A tryptophan on a proline-rich loop was the most distinctive residue of this site on the bacterial chemotaxis protein CheW. The binder set against it was a 64-residue minibinder with two helices.

Target: MTRDHHGYLLFTLQGRRFAVNLLQVAEVDEPPPTWPIPGAAPCYAGAMNFHDTIVAVMDLAAFLGLPSCHDLEKVIVAAPRIASLAFLVERVIRIAPPEQATLGEAPDEPCASALLHLPEGECVLLDVAAIAQRAAETINL

Starting design: MRKKLTKEEKIKKMKKSIRSFLRYHERKLKKKIKEGASEEEIEKHINKVIRLLEQLIDLMEAFL

Co-folded model of the target and the binder:
Amino acid sequence: MTRDHHGYLLFTLQGRRFAVNLLQVAEVDEPPPTWPIPGAAPCYAGAMNFHDTIVAVMDLAAFLGLPSCHDLEKVIVAAPRIASLAFLVERVIRIAPPEQATLGEAPDEPCASALLHLPEGECVLLDVAAIAQRAAETINL
Amino acid sequence: MRKKLTKEEKIKKMKKSIRSFLRYHERKLKKKIKEGASEEEIEKHINKVIRLLEQLIDLMEAFL
């Protein structure tokens, strides 16, 4: 299906570095208007319009059990094949090409699939599919 | 965190959120009209809003 070696999108939560596989990302943008989803867990900022499709928007730090970030400057939209879901993050740093990265053992963090070793240091690689699966499970509390 | 909302309280909040969504799109439509949108462009905007509203309601209902 898709190749796994297009690189990694790097971003921050609470000043910590995280990454997702670029193949799991549809778009990075400034946060658009959102509309509240009553009864949703506090990590959900609301619903937004993404290219004429409604997607749920979550505060990713809050979802992962981290303190909420003060400034959520970017939204990362998941590839539609994975979920109708988007994540608010502090900052997007850069795209790291696959040849710069070495994969290490996943840390004990929710939805982590690996520790990513880059020239500027380590960051936690999150699996967007794992995030989507966990998010779907919490809807049915 | 918070006490669980009743289904009736969730529905009340849904209506408020839907009103906010519709007001946002009404403002966008008024801007298009002011800029000279054709009747066809106006109909396309309205149909798009209807389709988005259905999706928004479906999403909200998943959390009821």

Binder helix 1 lay along the target loop from P33 to G39, which included the tryptophan, W35. Helix 2 crossed the target's strand residues A47, N49, I54 and A56 and ended near its Y44 and I139. All structures and outcomes here were computed, so each verdict reflects a prediction and not a measurement.

## Trial 1: F21N/L59I

The call for F21N/L59I was that predicted binding went sharply down from the starting design. Binder F21 had rested on target W35, and binder L59 on target I37, A47 and A56. The variant could not be placed reliably. Losing an aromatic ring and reshaping a hydrophobic side chain could each have contributed.

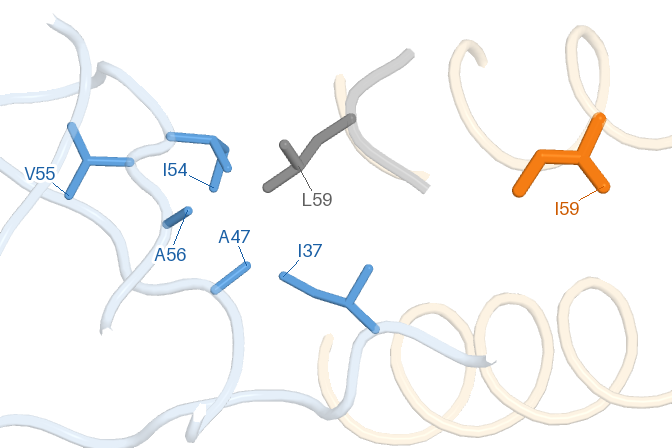
L59I laid onto the earlier design's pose, with the old side chain gray, the new one orange and target residues, including I37, A47 and A56, blue. In every panel, a dashed line is a polar contact in that particular model; the text counts only contacts that most of the models share.

## Trial 2: S20M/Y24L

I called S20M/Y24L a loser for predicted binding. On helix 1, M20 only grazed the target, much as serine had. Y24 had covered target P33 and W35, whereas leucine kept only W35. The lost proline contact was a plausible cause, though neither substitution was tested alone.

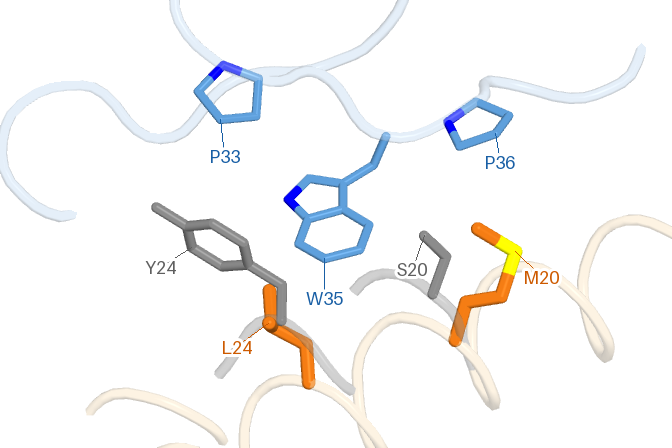
Y24L and S20M beside target P33, W35 and P36.

## Trial 3: F21Y/L52M

The F21Y/L52M variant showed reduced binding in the prediction. It added a hydroxyl to the ring facing target W35 and put a more flexible chain where binder L52 had fitted against target N49, D52, T53 and I54. No dependable binding geometry emerged to show which mattered.

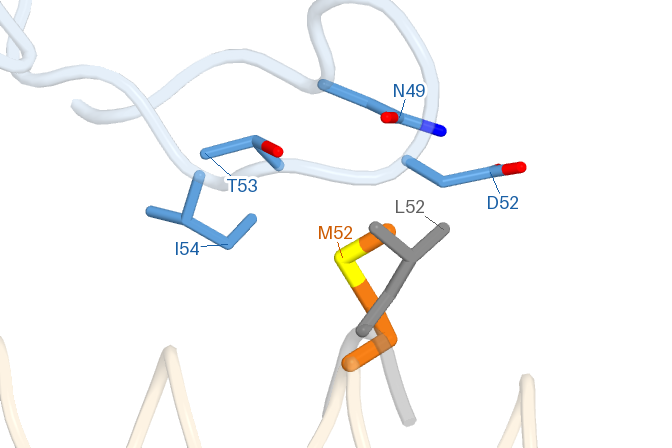
L52M with target N49, D52, T53 and I54.

## Trial 4: K10S/L56V

The finding for K10S/L56V was that it was expected to bind far worse. Binder K10 had touched target G39, and L56, on binder helix 2, had leaned on target I54. Both side chains became shorter and may have fallen short of their partners, but the modelled complex was too uncertain to tell.

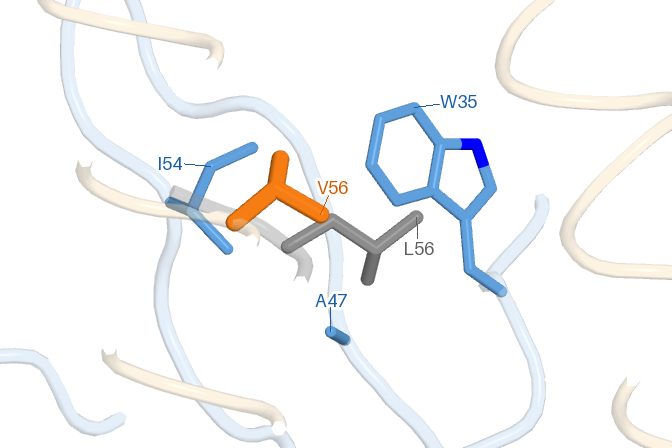
L56V with target W35, A47 and I54.

## Trial 5: K10Y/Y24Q/L52G

Change: K10Y/Y24Q/L52G. Predicted effect on the binder's hold: much looser. The substitutions put a bulky ring near target G39, took away the ring on target P33 and W35, and removed the side chain that had met target N49 and I54. Glycine may also have weakened helix 2. The variant had no clear placement.

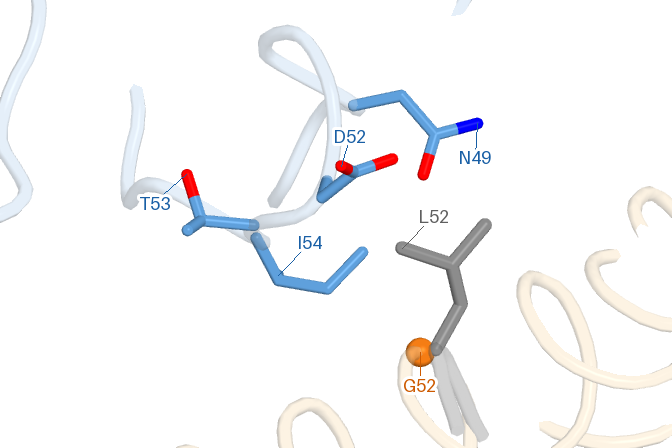
L52G opposite target N49, D52, T53 and I54.

## Trial 6: F21Y

What F21Y did was reduce predicted binding. Tyrosine still lay against target W35, but binder K10, farther along helix 1, lost target G39. The extra hydroxyl may have been hard to accommodate in a nonpolar contact, nudging the helix. This substitution could also account for some of the loss in trial 3.

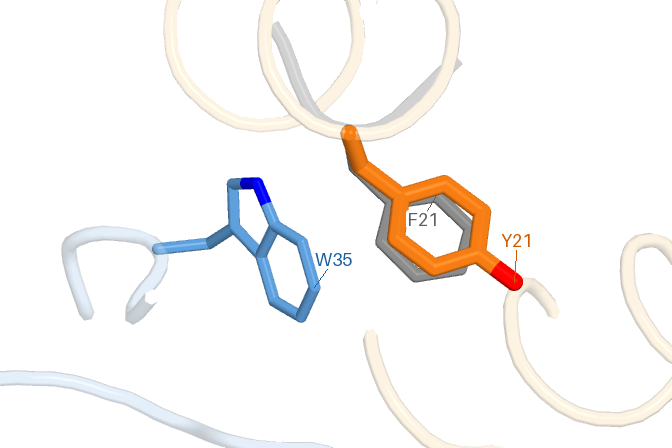
F21Y against target W35.

## Trial 7: M1A/F21L/L52V

For M1A/F21L/L52V, the call was a steep fall in computed binding. Binder M1, in the terminal loop, had no steady partner. Suspicion therefore fell on the smaller side chains facing target W35 and the patch around target I54. Both remained hydrophobic, which hinted that size and shape mattered, although no trustworthy arrangement was found.

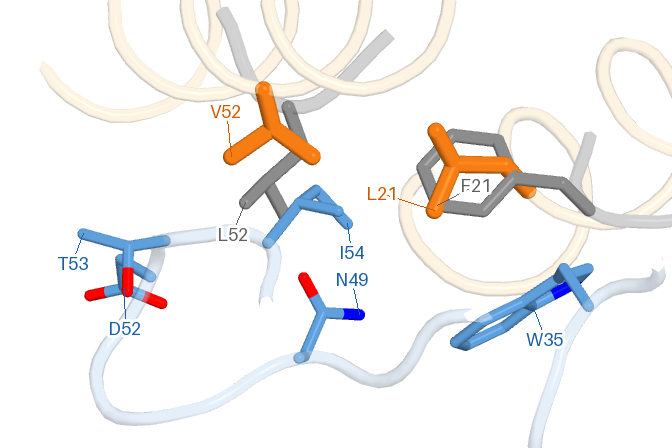
L52V and F21L with target W35, N49, D52 and I54.

## Trial 8: Q55T/F63I

I judged Q55T/F63I a heavy loser for modelled binding. Binder Q55 had hydrogen-bonded to the backbone of target D52 and I54, and binder F63 had nestled among target I37, A40, Y44 and I139. The shorter, beta-branched replacements probably lacked reach and suited a helix less well. Their contacts could not be established.

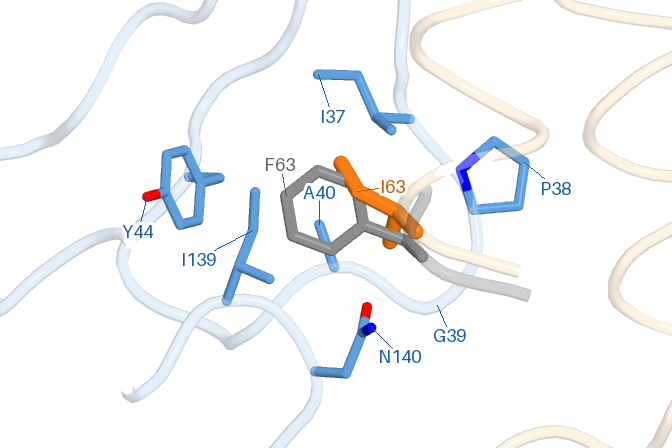
F63I among target I37, A40, Y44 and I139.

## Trial 9: E39D

The E39D variant showed essentially unchanged predicted binding. Neither acid at this position on binder helix 2 made lasting contact with the target, so shortening the chain while keeping its charge apparently mattered little. The starting design remained the running best.

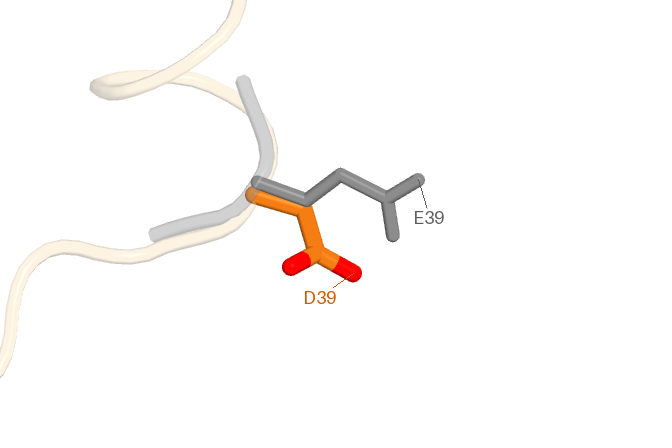
E39D, with no target residue near enough to be drawn.

## Trial 10: L59G

The result for L59G was a variant predicted to bind far worse. Glycine removed the leucine that had bridged target I37, A47 and A56, and the binder no longer settled convincingly on the site. This single substitution showed that the position mattered, probably through hydrophobic filling, helix stability or both.

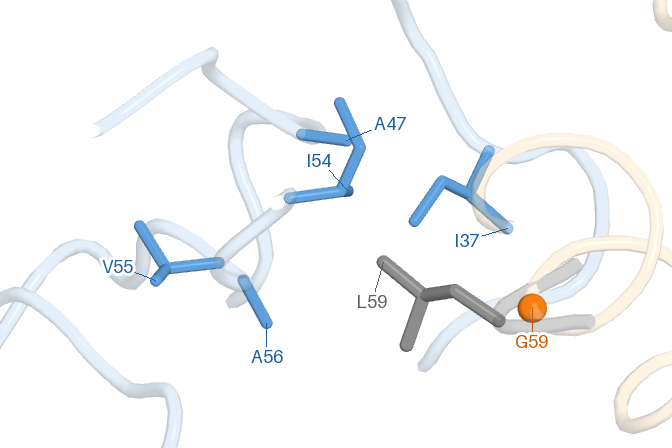
L59G facing target I37, A47 and A56.

## Trial 11: K48P/M60Y/F63L

Change: K48P/M60Y/F63L. Computed effect on the hold: much looser, with no reliable placement. Binder K48 had met target D52, binder M60 had met target P38, and binder F63 had filled the pocket by target Y44. A proline within helix 2, a bulkier residue at 60 and a smaller one at 63 were all possible liabilities.

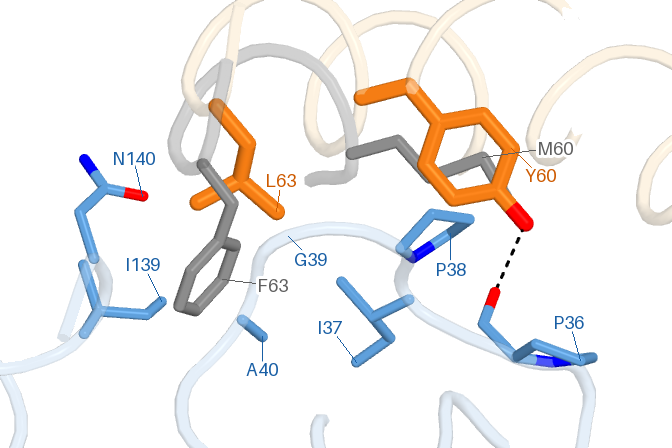
F63L and M60Y near target I37, P38, A40 and I139.

## Trial 12: K48D/L52I/A62E

What K48D/L52I/A62E did was greatly reduce expected binding. Binder D48 put an acid where lysine had met the acidic target D52, so repulsion was plausible. Isoleucine altered the branching at binder position 52, and glutamate added charge where A62 had brushed target I139. The geometry was too uncertain to separate these effects.

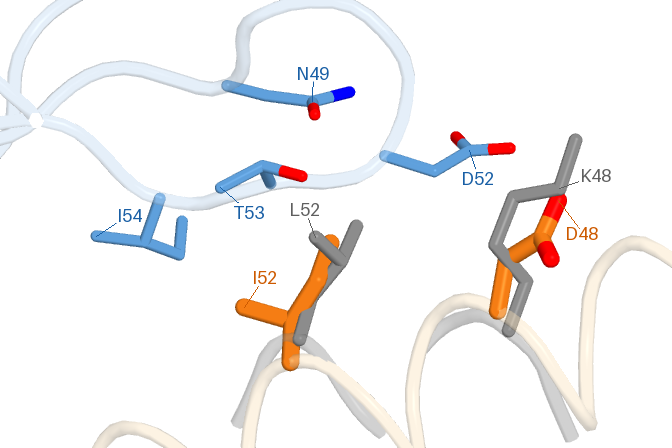
L52I and K48D laid onto the earlier design's pose, with target N49, D52, T53 and I54.

## Trial 13: S17T

The call for S17T was that predicted binding went up. On helix 1, threonine kept serine's hydrogen bond to the backbone of target P36 and added packing against target W35 and P36. Its extra methyl group apparently found nonpolar surface while the hydroxyl kept its job. S17T was carried forward in the running best.

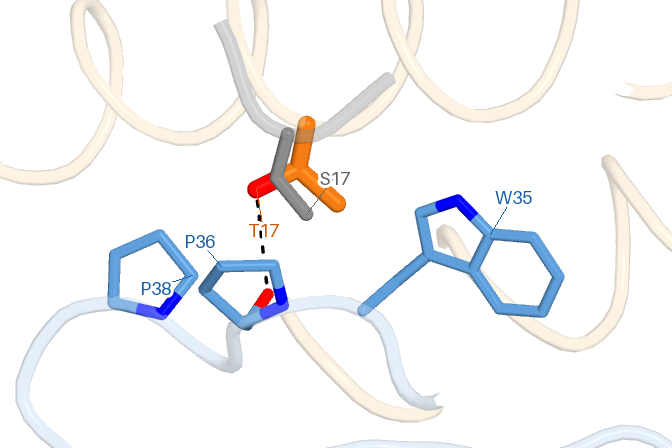
S17T beside target W35, P36 and P38.

## Trial 14: R2M/K3A/S20D

I called R2M/K3A/S20D a winner for predicted binding over the S17T design. Binder loop positions 2 and 3 had no steady target contact before or after, and D20 only skimmed target W35, as serine had. The binder became less positive, but these contacts did not explain the gain. All three substitutions joined the running best.

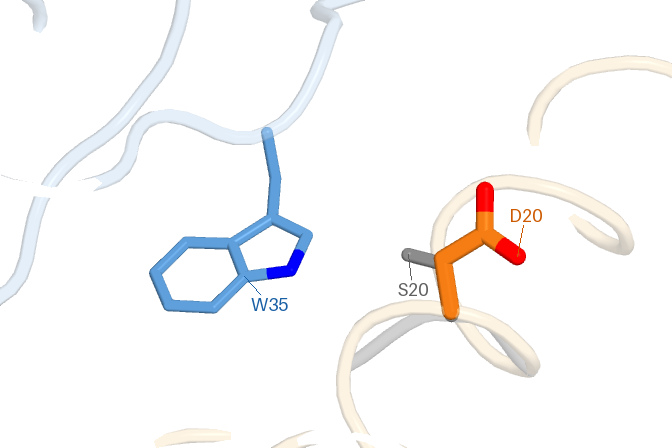
S20D near target W35.

## Trial 15: Y24F/K28Q

The Y24F/K28Q variant showed about the same computed binding as the running best. Binder F24 kept target W35 but lost P33, binder T17 lost its packing on target W35 and P36, and position 28 stayed uninvolved. Set beside trial 2, this suggested that an aromatic ring at 24 might matter more than the P33 contact itself. Neither substitution was kept.

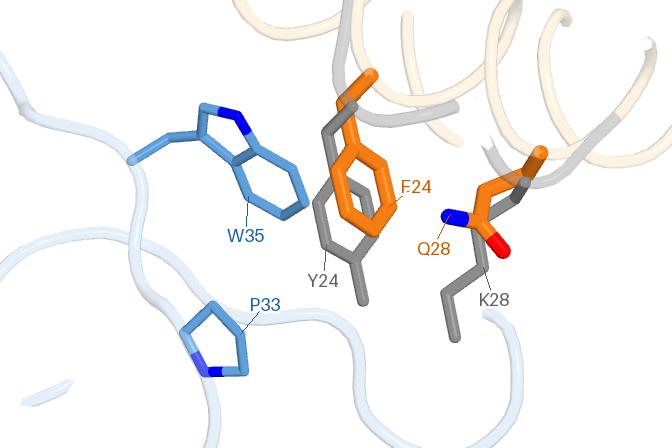
Y24F and K28Q with target P33 and W35.

## Trial 16: D20I/Q55L

The upshot for D20I/Q55L was that it was predicted to bind worse. Binder I20 now pressed on target W35, and L55 on target T53 and I54. Binder L59 gained target I54, while M60 lost a contact with target I37. Leucine could not make glutamine's hydrogen bonds to the target backbone, and the added packing may not have repaid that loss, though removing D20 could also have hurt.

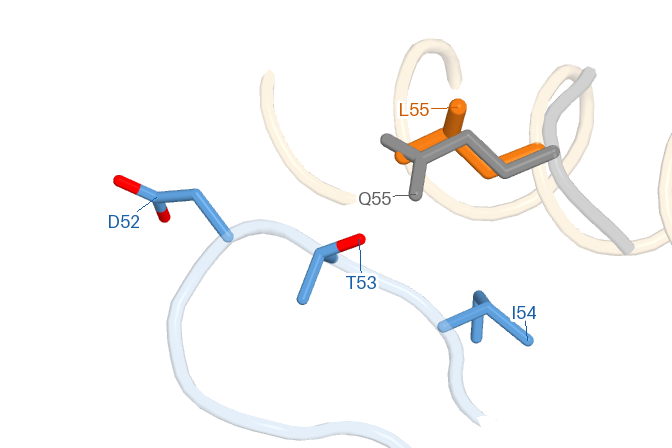
Q55L against target D52, T53 and I54.

## Trial 17: H45F/R51D

Change: H45F/R51D. Predicted effect on the hold: tighter. On helix 2, position 45 had no steady target contact in either form, and position 51 stayed at the fringe of target D52. Binder H25 gained target W35, while binder T17, L52 and M60 lost packing on target P36, T53 and I37, respectively. This suggested a small repositioning but left the gain unexplained. Both substitutions entered the running best.

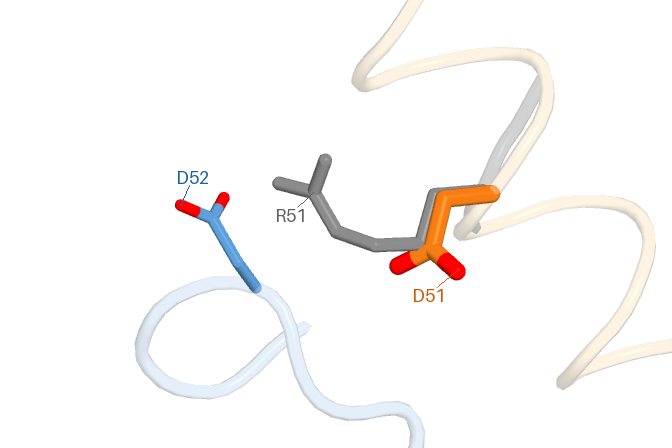
R51D near target D52.

## Trial 18: F63M

What F63M did was reduce modelled binding. Methionine reached the same target residues, I37, A40, Y44 and I139, but binder L59 lost target A47. A flexible chain probably filled this pocket less well than a broad, rigid ring. F63 stayed.

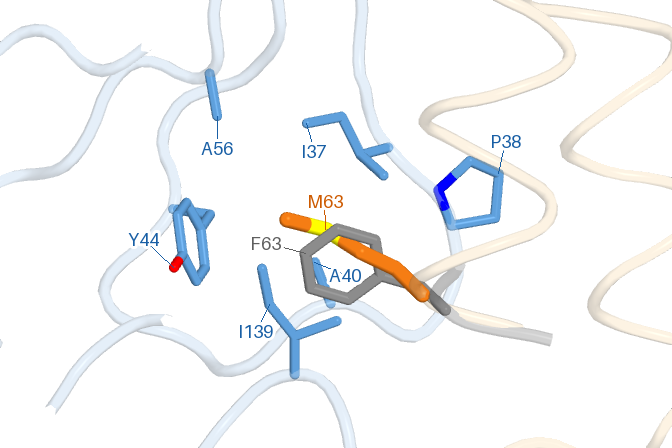
F63M among target I37, A40, Y44 and I139.

## Trial 19: K13G

The call for K13G was that predicted binding stayed flat. The lysine on helix 1 had lain against target P38, which glycine scarcely reached, so that contact appeared dispensable. The running best kept K13.

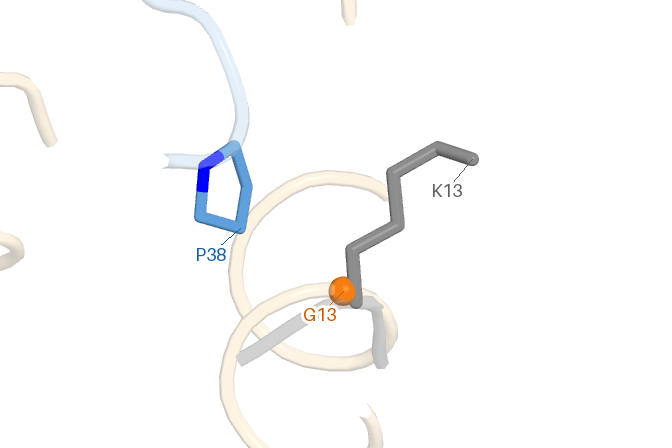
K13G beside target P38.

## The overall best

The design from trial 17 was the best overall. It carried R2M/K3A/S17T/S20D/H45F/R51D and was predicted to bind far better than the start, with a confidently modelled interface.

Final design: MMAKLTKEEKIKKMKKTIRDFLRYHERKLKKKIKEGASEEEIEKFINKVIDLLEQLIDLMEAFL

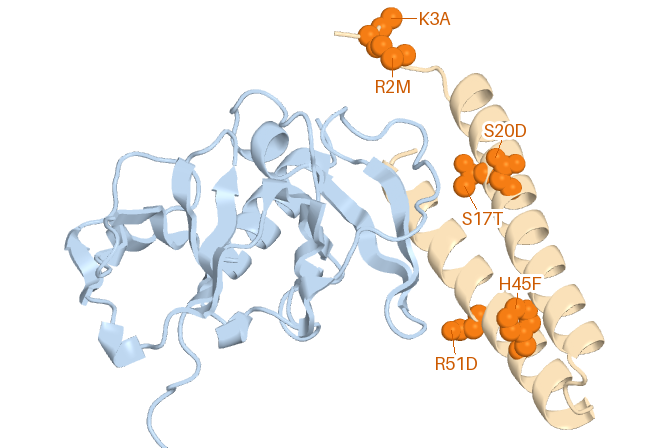
The final complex, with the target pale blue, the binder pale orange and side chains that differ from the start as orange spheres.

## What CheW wanted from a binder

On helix 2, the predictions favored a hydrophobic row of L52, L56, L59 and F63, running from target I54 to the pocket by target Y44. Single substitutions supported leucine at 59 and phenylalanine at 63, while the case for L52 and L56 rested on combined changes. Alongside them, binder Q55 supplied an amide for the target backbone, and K48 formed a salt bridge with target D52 in the final model, though neither was tested alone.

On helix 1, the predictions favored phenylalanine at 21 and probably an aromatic ring at 24, both against target W35, with threonine at 17 hydrogen-bonding to the backbone of target P36. The other gains came from grouped substitutions at or beyond the edge of the interface. Both groups lowered the binder's positive charge, but that was not established as the cause.

The models argued against a hydroxyl on the ring at 21, glycine at 59 and methionine at 63. With less certainty, they also disfavored shrinking or beta-branching the interface leucines, placing proline in helix 2, and trading Q55's hydrogen bonds for more hydrophobic contact.